# Substitutions in a minibinder against a head-tail adaptor protein

Target, head-tail adaptor protein: MLGTETVVVAGDFVRDEDGKVTQSAGIGPVAGCQVQPLTSQELVERGRSATDDAVRVLLPITDGITRDSLLVVRGVTYQIDGNPQPYVDPDDPELSGYDIEATRREG

Starting binder: SIMRDLVERLRRMLEEGRTDEDFVREMRNAIPEIHKRGKPKRIIFAVVAIMPKANTPEEALALGEKYLRKIEANQ

Co-folded model of the target and the binder:
């Protein structure tokens, strides 16, 4: 495990053929995560506002995470920044996981 | 290497009697530096994995030394 938090991996909101907004299927709760706030320095280095609410989420290997997934941390919904790619350690599955940056979704 | 430097810092902190909070802070602070330097993800996950597994500074150092040996063996 990479940590002691549970993060909910939810589906994105999509607009159907009738213009209705629905939430696609998610994966659900993922135990064993670690969540770290991004520092103001890290945000500025990425060309972001130093006041953005953004986190680094370390998750165990989990099937079905995509760039469209939402990460719910302590009831707060975060949108994934970039394209999540797993690291699979050649020798030790406990050193494997996703290293994902995400920004609070204000909608 | 950045992993070896971290392990050496943890060892010195143990010898100095630094607190559990100091160890956690040192390990957390290493993660942005590793990202900034573009180092392999393996080092990120090794440092991250120490924190939930170690209940004491001694355990944190032991895990750090274990993961350092694994990383260096694959050079």

All structures and binding outcomes described here were predicted computationally rather than measured.

## Helices 2 and 3 against the target's strands and acidic loop

Modeling suggested that, with I31V and R42M, the binder lost much of its affinity relative to the starting design, the initial reference. Binder I31 had rested against target R56, while binder R42 had contacted target Y87 and formed salt bridges with D89 and D91. Uncharged methionine cannot replace those bridges, but the variant could not be placed reliably on the target, and neither substitution could be singled out.

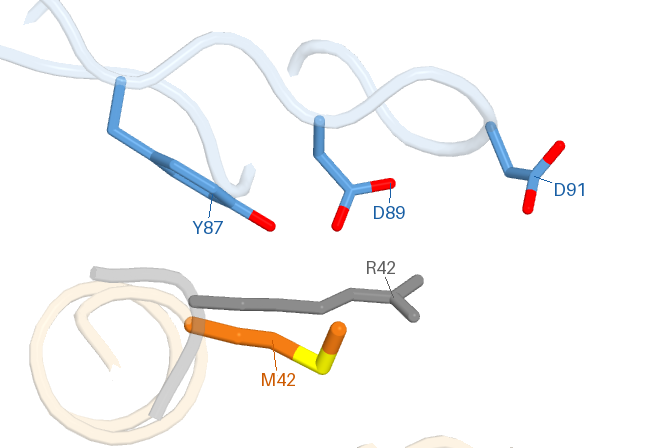
Binder R42M near target Y87, D89 and D91, with the old side chain gray, the new one orange and target residues blue. Each close-up shows one of several predicted models, with close polar atoms joined by dashes; some don't hold up in repeat predictions, and the text doesn't count them.

V48K, in helix 3, appeared to impair predicted binding. The valine had packed against target L2, Q34 and L58. Lysine exchanged L2 for L59 and hydrogen-bonded to the target's G32 backbone, while binder F45 lost contact with target L58. The altered packing may have outweighed the new bond in this background.

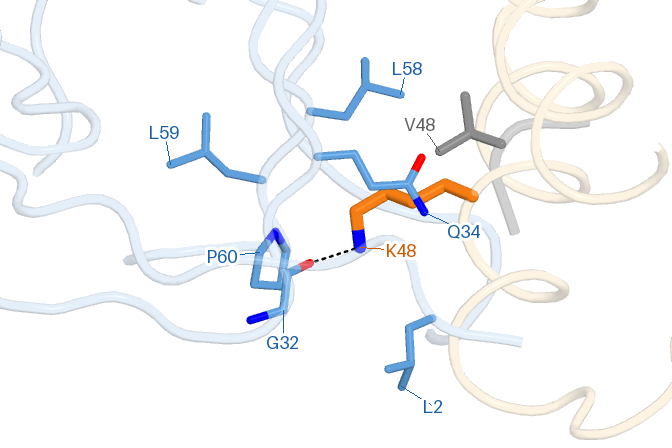
Binder V48K with target L2, G32, Q34, L58, L59 and P60.

For K41I with V48I, predicted affinity fell far below the reference. Binder I41 still touched target Y87 but could not reproduce the lysine's salt bridge to D99, and I48 retained only target L58. Binder R42 also lost its bridge to target D91. Weaker charge pairing was a plausible cause, although the two substitutions were not tested separately.

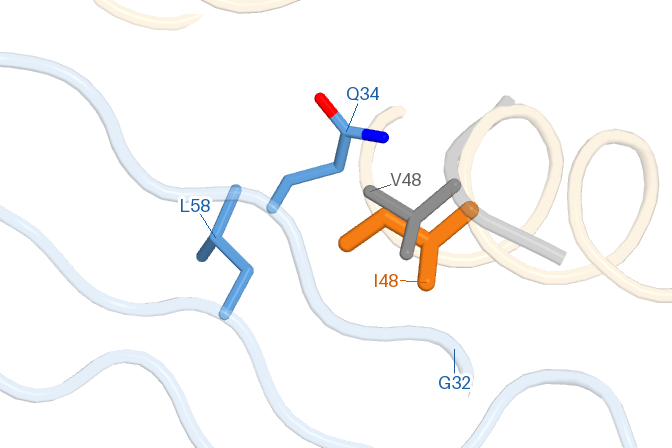
Binder V48I with target G32, Q34 and L58, the old binder overlaid on the new pose.

F45R was predicted to disfavor complex formation. This helix 3 phenylalanine had lain against target L2, L58, Y87 and the stretch from L95 to D99. Arginine made only a salt bridge to target D99, and binder K41 lost its own bridge to that residue. The site seemed to need broad nonpolar packing more than another charge.

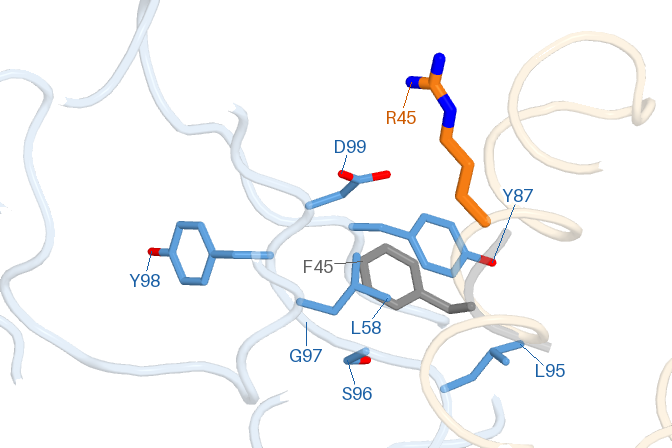
Binder F45R with target L58, Y87 and L95 through D99.

## Helix 3 beside the target's N-terminus

With P52N, the binder was expected to bind far more avidly. Proline had touched target L2 and G3, whereas asparagine lay against target G32 and hydrogen-bonded to its backbone. Binder R28 also gained a bond to the target's G3 backbone. The amide probably supplied a partner for exposed backbone, and removing proline may have eased the geometry of helix 3. This variant became the reference.

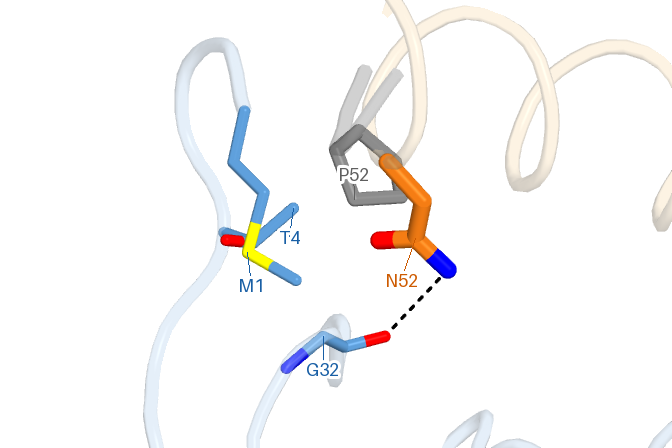
Binder P52N with target M1, T4 and G32, the old binder overlaid on the new pose.

Introducing M51Y greatly loosened the modeled grip on the target. Methionine had packed against target G3 and Q34, with a main-chain hydrogen bond to L2. Tyrosine touched target L2 and Q34 but lost that bond, and the bonds from binder R28 and N52 to the target's G3 and G32 backbone also disappeared. The bulky ring may have fitted this spot less well than flexible methionine.

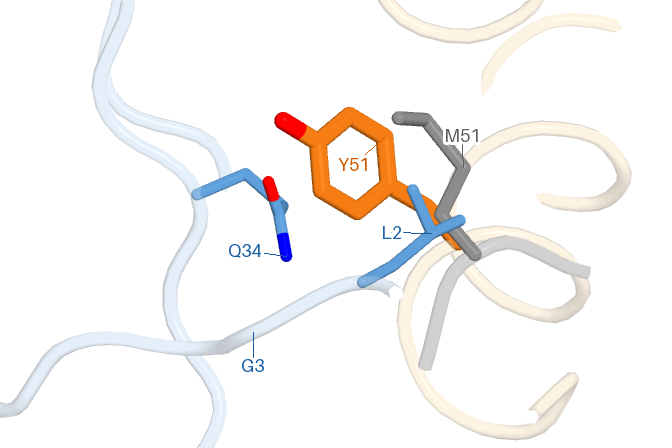
Binder M51Y with target L2, G3 and Q34, the old binder overlaid on the new pose.

## Positions across helices 1 to 3

Modeling indicated that the binder lost affinity upon R28Q and R42F. In helix 2, glutamine preserved the arginine's hydrogen bonds to target G3 and Q36. Binder F42 kept target Y87 but gave up L95 and the salt bridge to D89, and binder K66 lost its bridge to target E94. The contacts suggested a cost to removing positive charge beside the acidic loop, without excluding a role for R28Q.

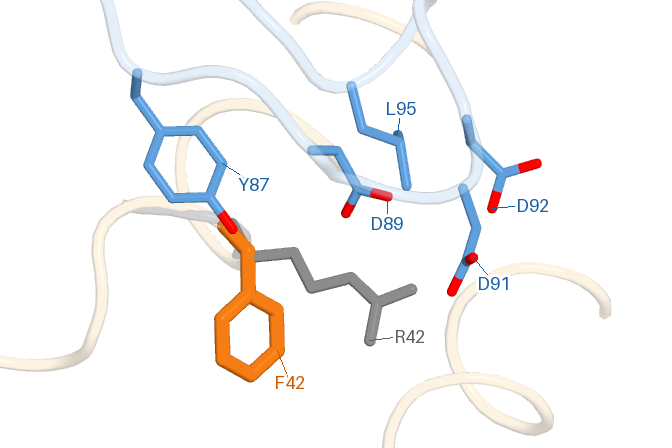
Binder R42F with target Y87, D89, D91, D92 and L95.

I44M, in helix 3, appeared to weaken binding in the model. Methionine kept the isoleucine's contact with target L58 and also reached D99, while binder R28 gained hydrogen bonds to target Q34 and V35. These added contacts did not explain the decline.

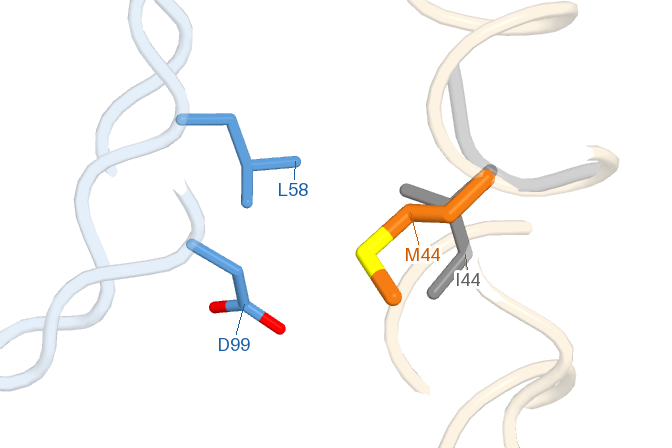
Binder I44M with target L58 and D99.

The affinity predicted for M51F with N52T was below that of the reference. Binder F51 retained the methionine's contacts and added packing against target L2. Binder T52, however, only grazed target M1, T4 and G32, without the asparagine's hydrogen bond, and binder K53 lost its salt bridge to target E94. Threonine may have been too short to reach the backbone, though the aromatic ring could also have contributed.

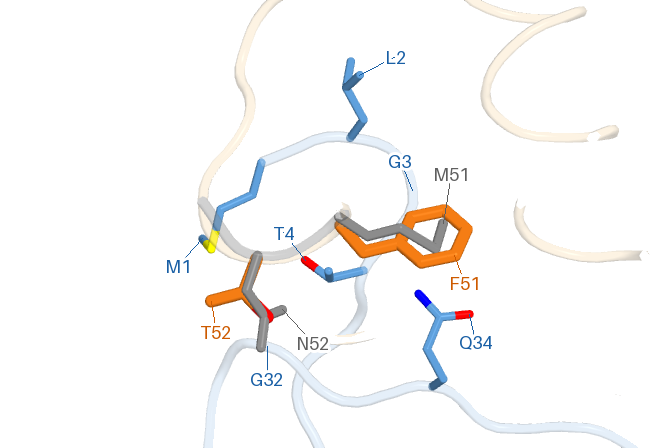
Binder M51F and N52T with target M1, L2, G3, T4, G32 and Q34.

E15R left predicted complex formation essentially unaffected. Neither glutamate nor arginine at this helix 1 position made lasting contact with the target, which probably explained why reversing the charge mattered so little. The reference still carried P52N alone.

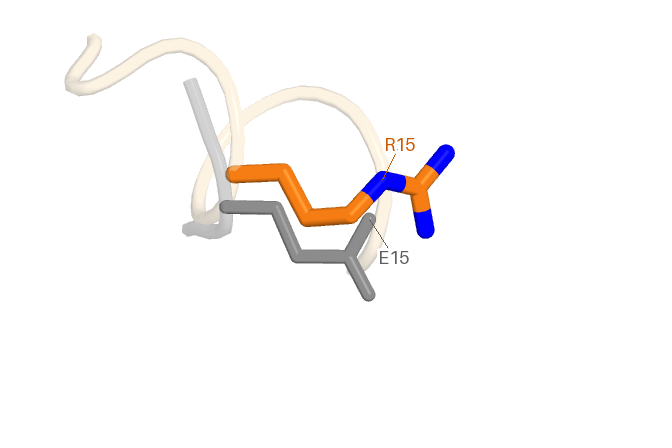
Binder E15R, with no target residue near enough to be drawn.

## The G32–Q34 edge and neighboring surfaces of the target

With V48N, the binder was expected to bind far less avidly. Asparagine kept the valine's contact with target L58 and hydrogen-bonded to the G32 backbone, while binder Y67 lost contact with target E94. The new bond was evidently insufficient, perhaps because a short polar side chain offered little nonpolar surface to the target's leucine.

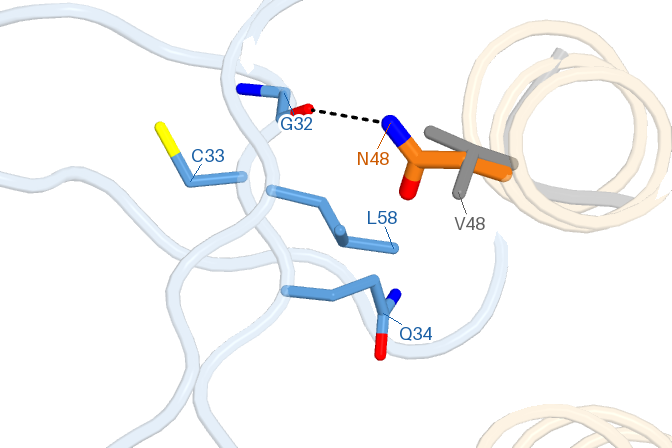
Binder V48N with target G32, C33, Q34 and L58.

Grafting V48K and K66S onto the reference improved its predicted grip. Binder K48 extended the valine's packing from target L58 to L59 and bonded to the G32 backbone, and binder N52 gained a contact with target T4 and a hydrogen bond to Q34. In helix 4, S66 gave up the lysine's salt bridge to target E94 and made no stable contact.

V48K alone had fared worse in the starting design, so the gain may have depended on N52, on K66S or on both. Both substitutions were carried forward in the new reference.

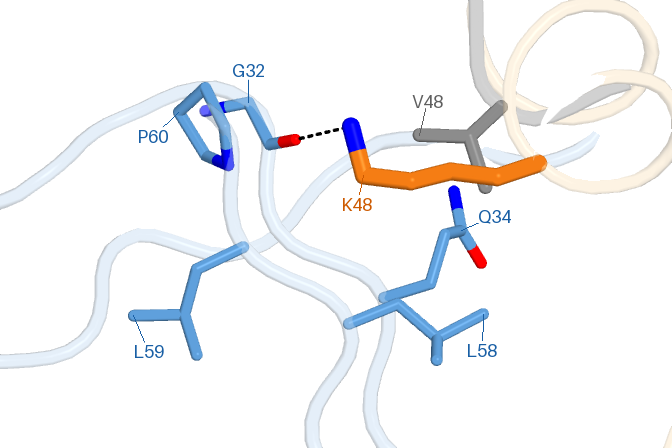
Binder V48K with target G32, Q34, L58, L59 and P60.

Modeling suggested a large loss of affinity upon N52I. Isoleucine lay against target T4 and G32, but its hydrocarbon side chain could not form the asparagine's hydrogen bonds to the G32 backbone and Q34. Packing alone seemed a poor substitute for them.

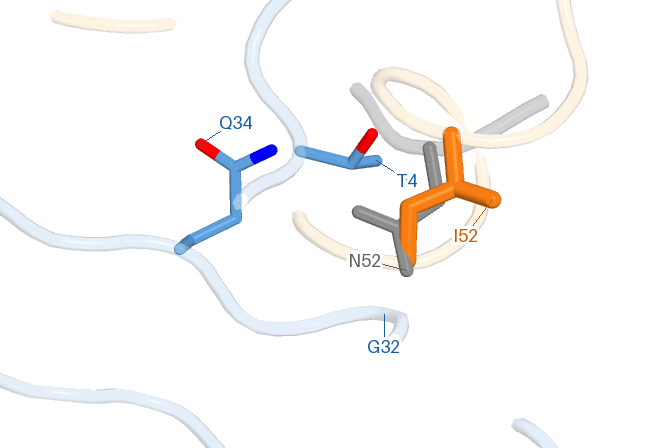
Binder N52I with target T4, G32 and Q34.

I31S with K48L appeared to impair predicted binding severely. Binder S31 traded packing against target Q36 and R56 for a hydrogen bond to Q36. Binder L48 kept target L58 and L59 but lacked the lysine's bond to G32. Binder N52 also lost target T4 and Q34, and binder K39 approached the like-charged target R46. Either substitution could have unsettled the interface.

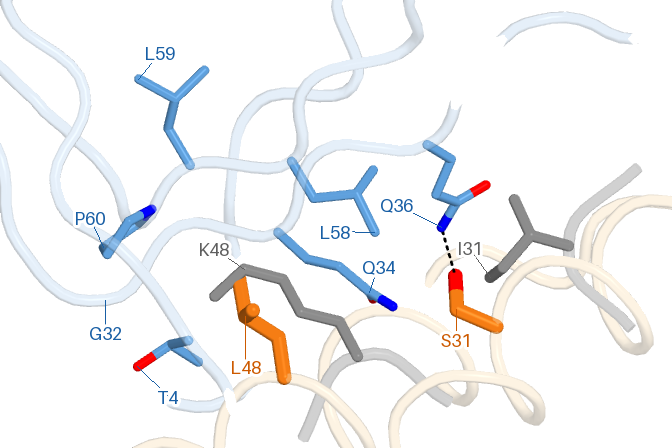
Binder K48L and I31S with target T4, G32, Q34, Q36, L58, L59 and P60.

For P32I, predicted affinity rose above the reference. This helix 2 proline had packed against target T39, whereas isoleucine only brushed target Q36, T39, E42 and R56. Elsewhere, binder H35 and K41 gained packing against target D99, and binder D20 against target M1, while binder I31 lost target R56. The benefit was probably indirect, perhaps from a helix freed of proline. The variant became the reference.

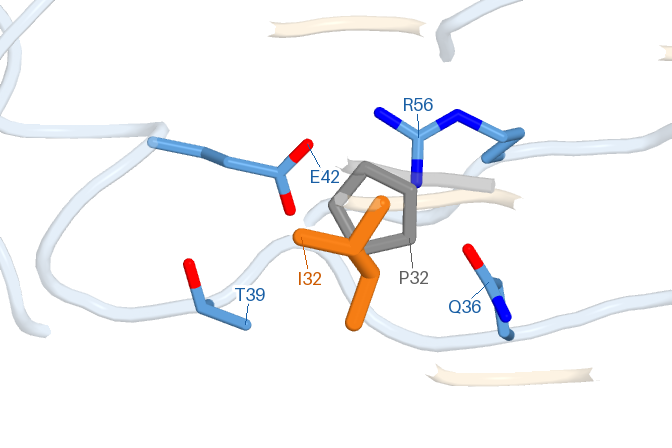
Binder P32I with target Q36, T39, E42 and R56.

N52L was predicted to disfavor complex formation strongly. Leucine touched target M1 and T4 but lost the hydrogen bonds to G32 and Q34, and new contacts from binder V24, R28 and I31 did not compensate. Because leucine resembles asparagine in shape, the result pointed to the amide as the useful feature.

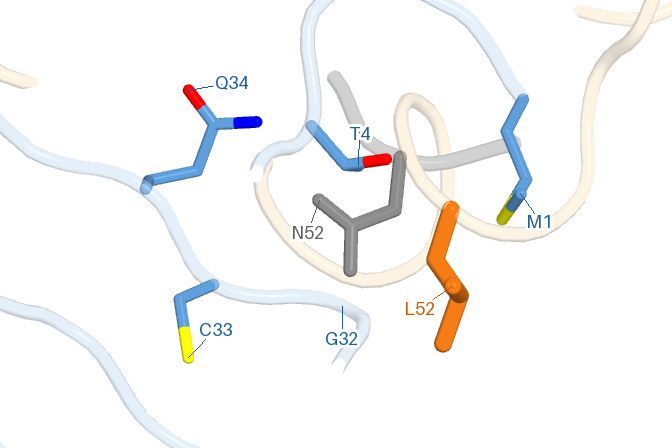
Binder N52L with target M1, T4, G32, C33 and Q34.

## The interface as a whole

The best design combined P32I, V48K, P52N and K66S. It had a confidently modeled interface and was predicted to bind far better than the starting design.

Final binder: SIMRDLVERLRRMLEEGRTDEDFVREMRNAIIEIHKRGKPKRIIFAVKAIMNKANTPEEALALGESYLRKIEANQ

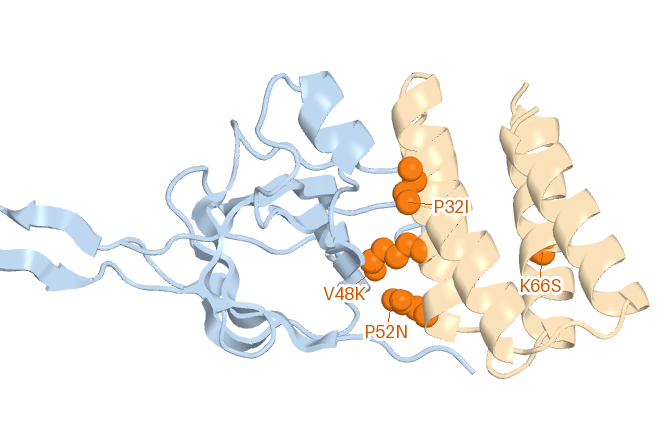
The final complex, with the target pale blue, the binder pale orange and side chains that differ from the start as orange spheres.

The predictions favored asparagine at binder position 52, hydrogen-bonded to the target's G32 backbone and Q34. Lysine at binder position 48, whose long chain packed against target L58 and L59 while reaching G32, was favored only alongside N52 and S66. The aromatic binder F45 covered target Y87 and L95 through D99. Around it, positive side chains matched the target's acidic residues: binder K41 with D99, R42 with D89 and D91, K53 with E94 and K70 with D92.

The models also preferred isoleucine at binder positions 32 and 44 and methionine at 51. They argued against hydrophobic replacements for binder N52, asparagine at 48, arginine at 45 and tyrosine at 51. Removing the charge at binder position 41 or 42 was also disfavored, although only paired substitutions tested it.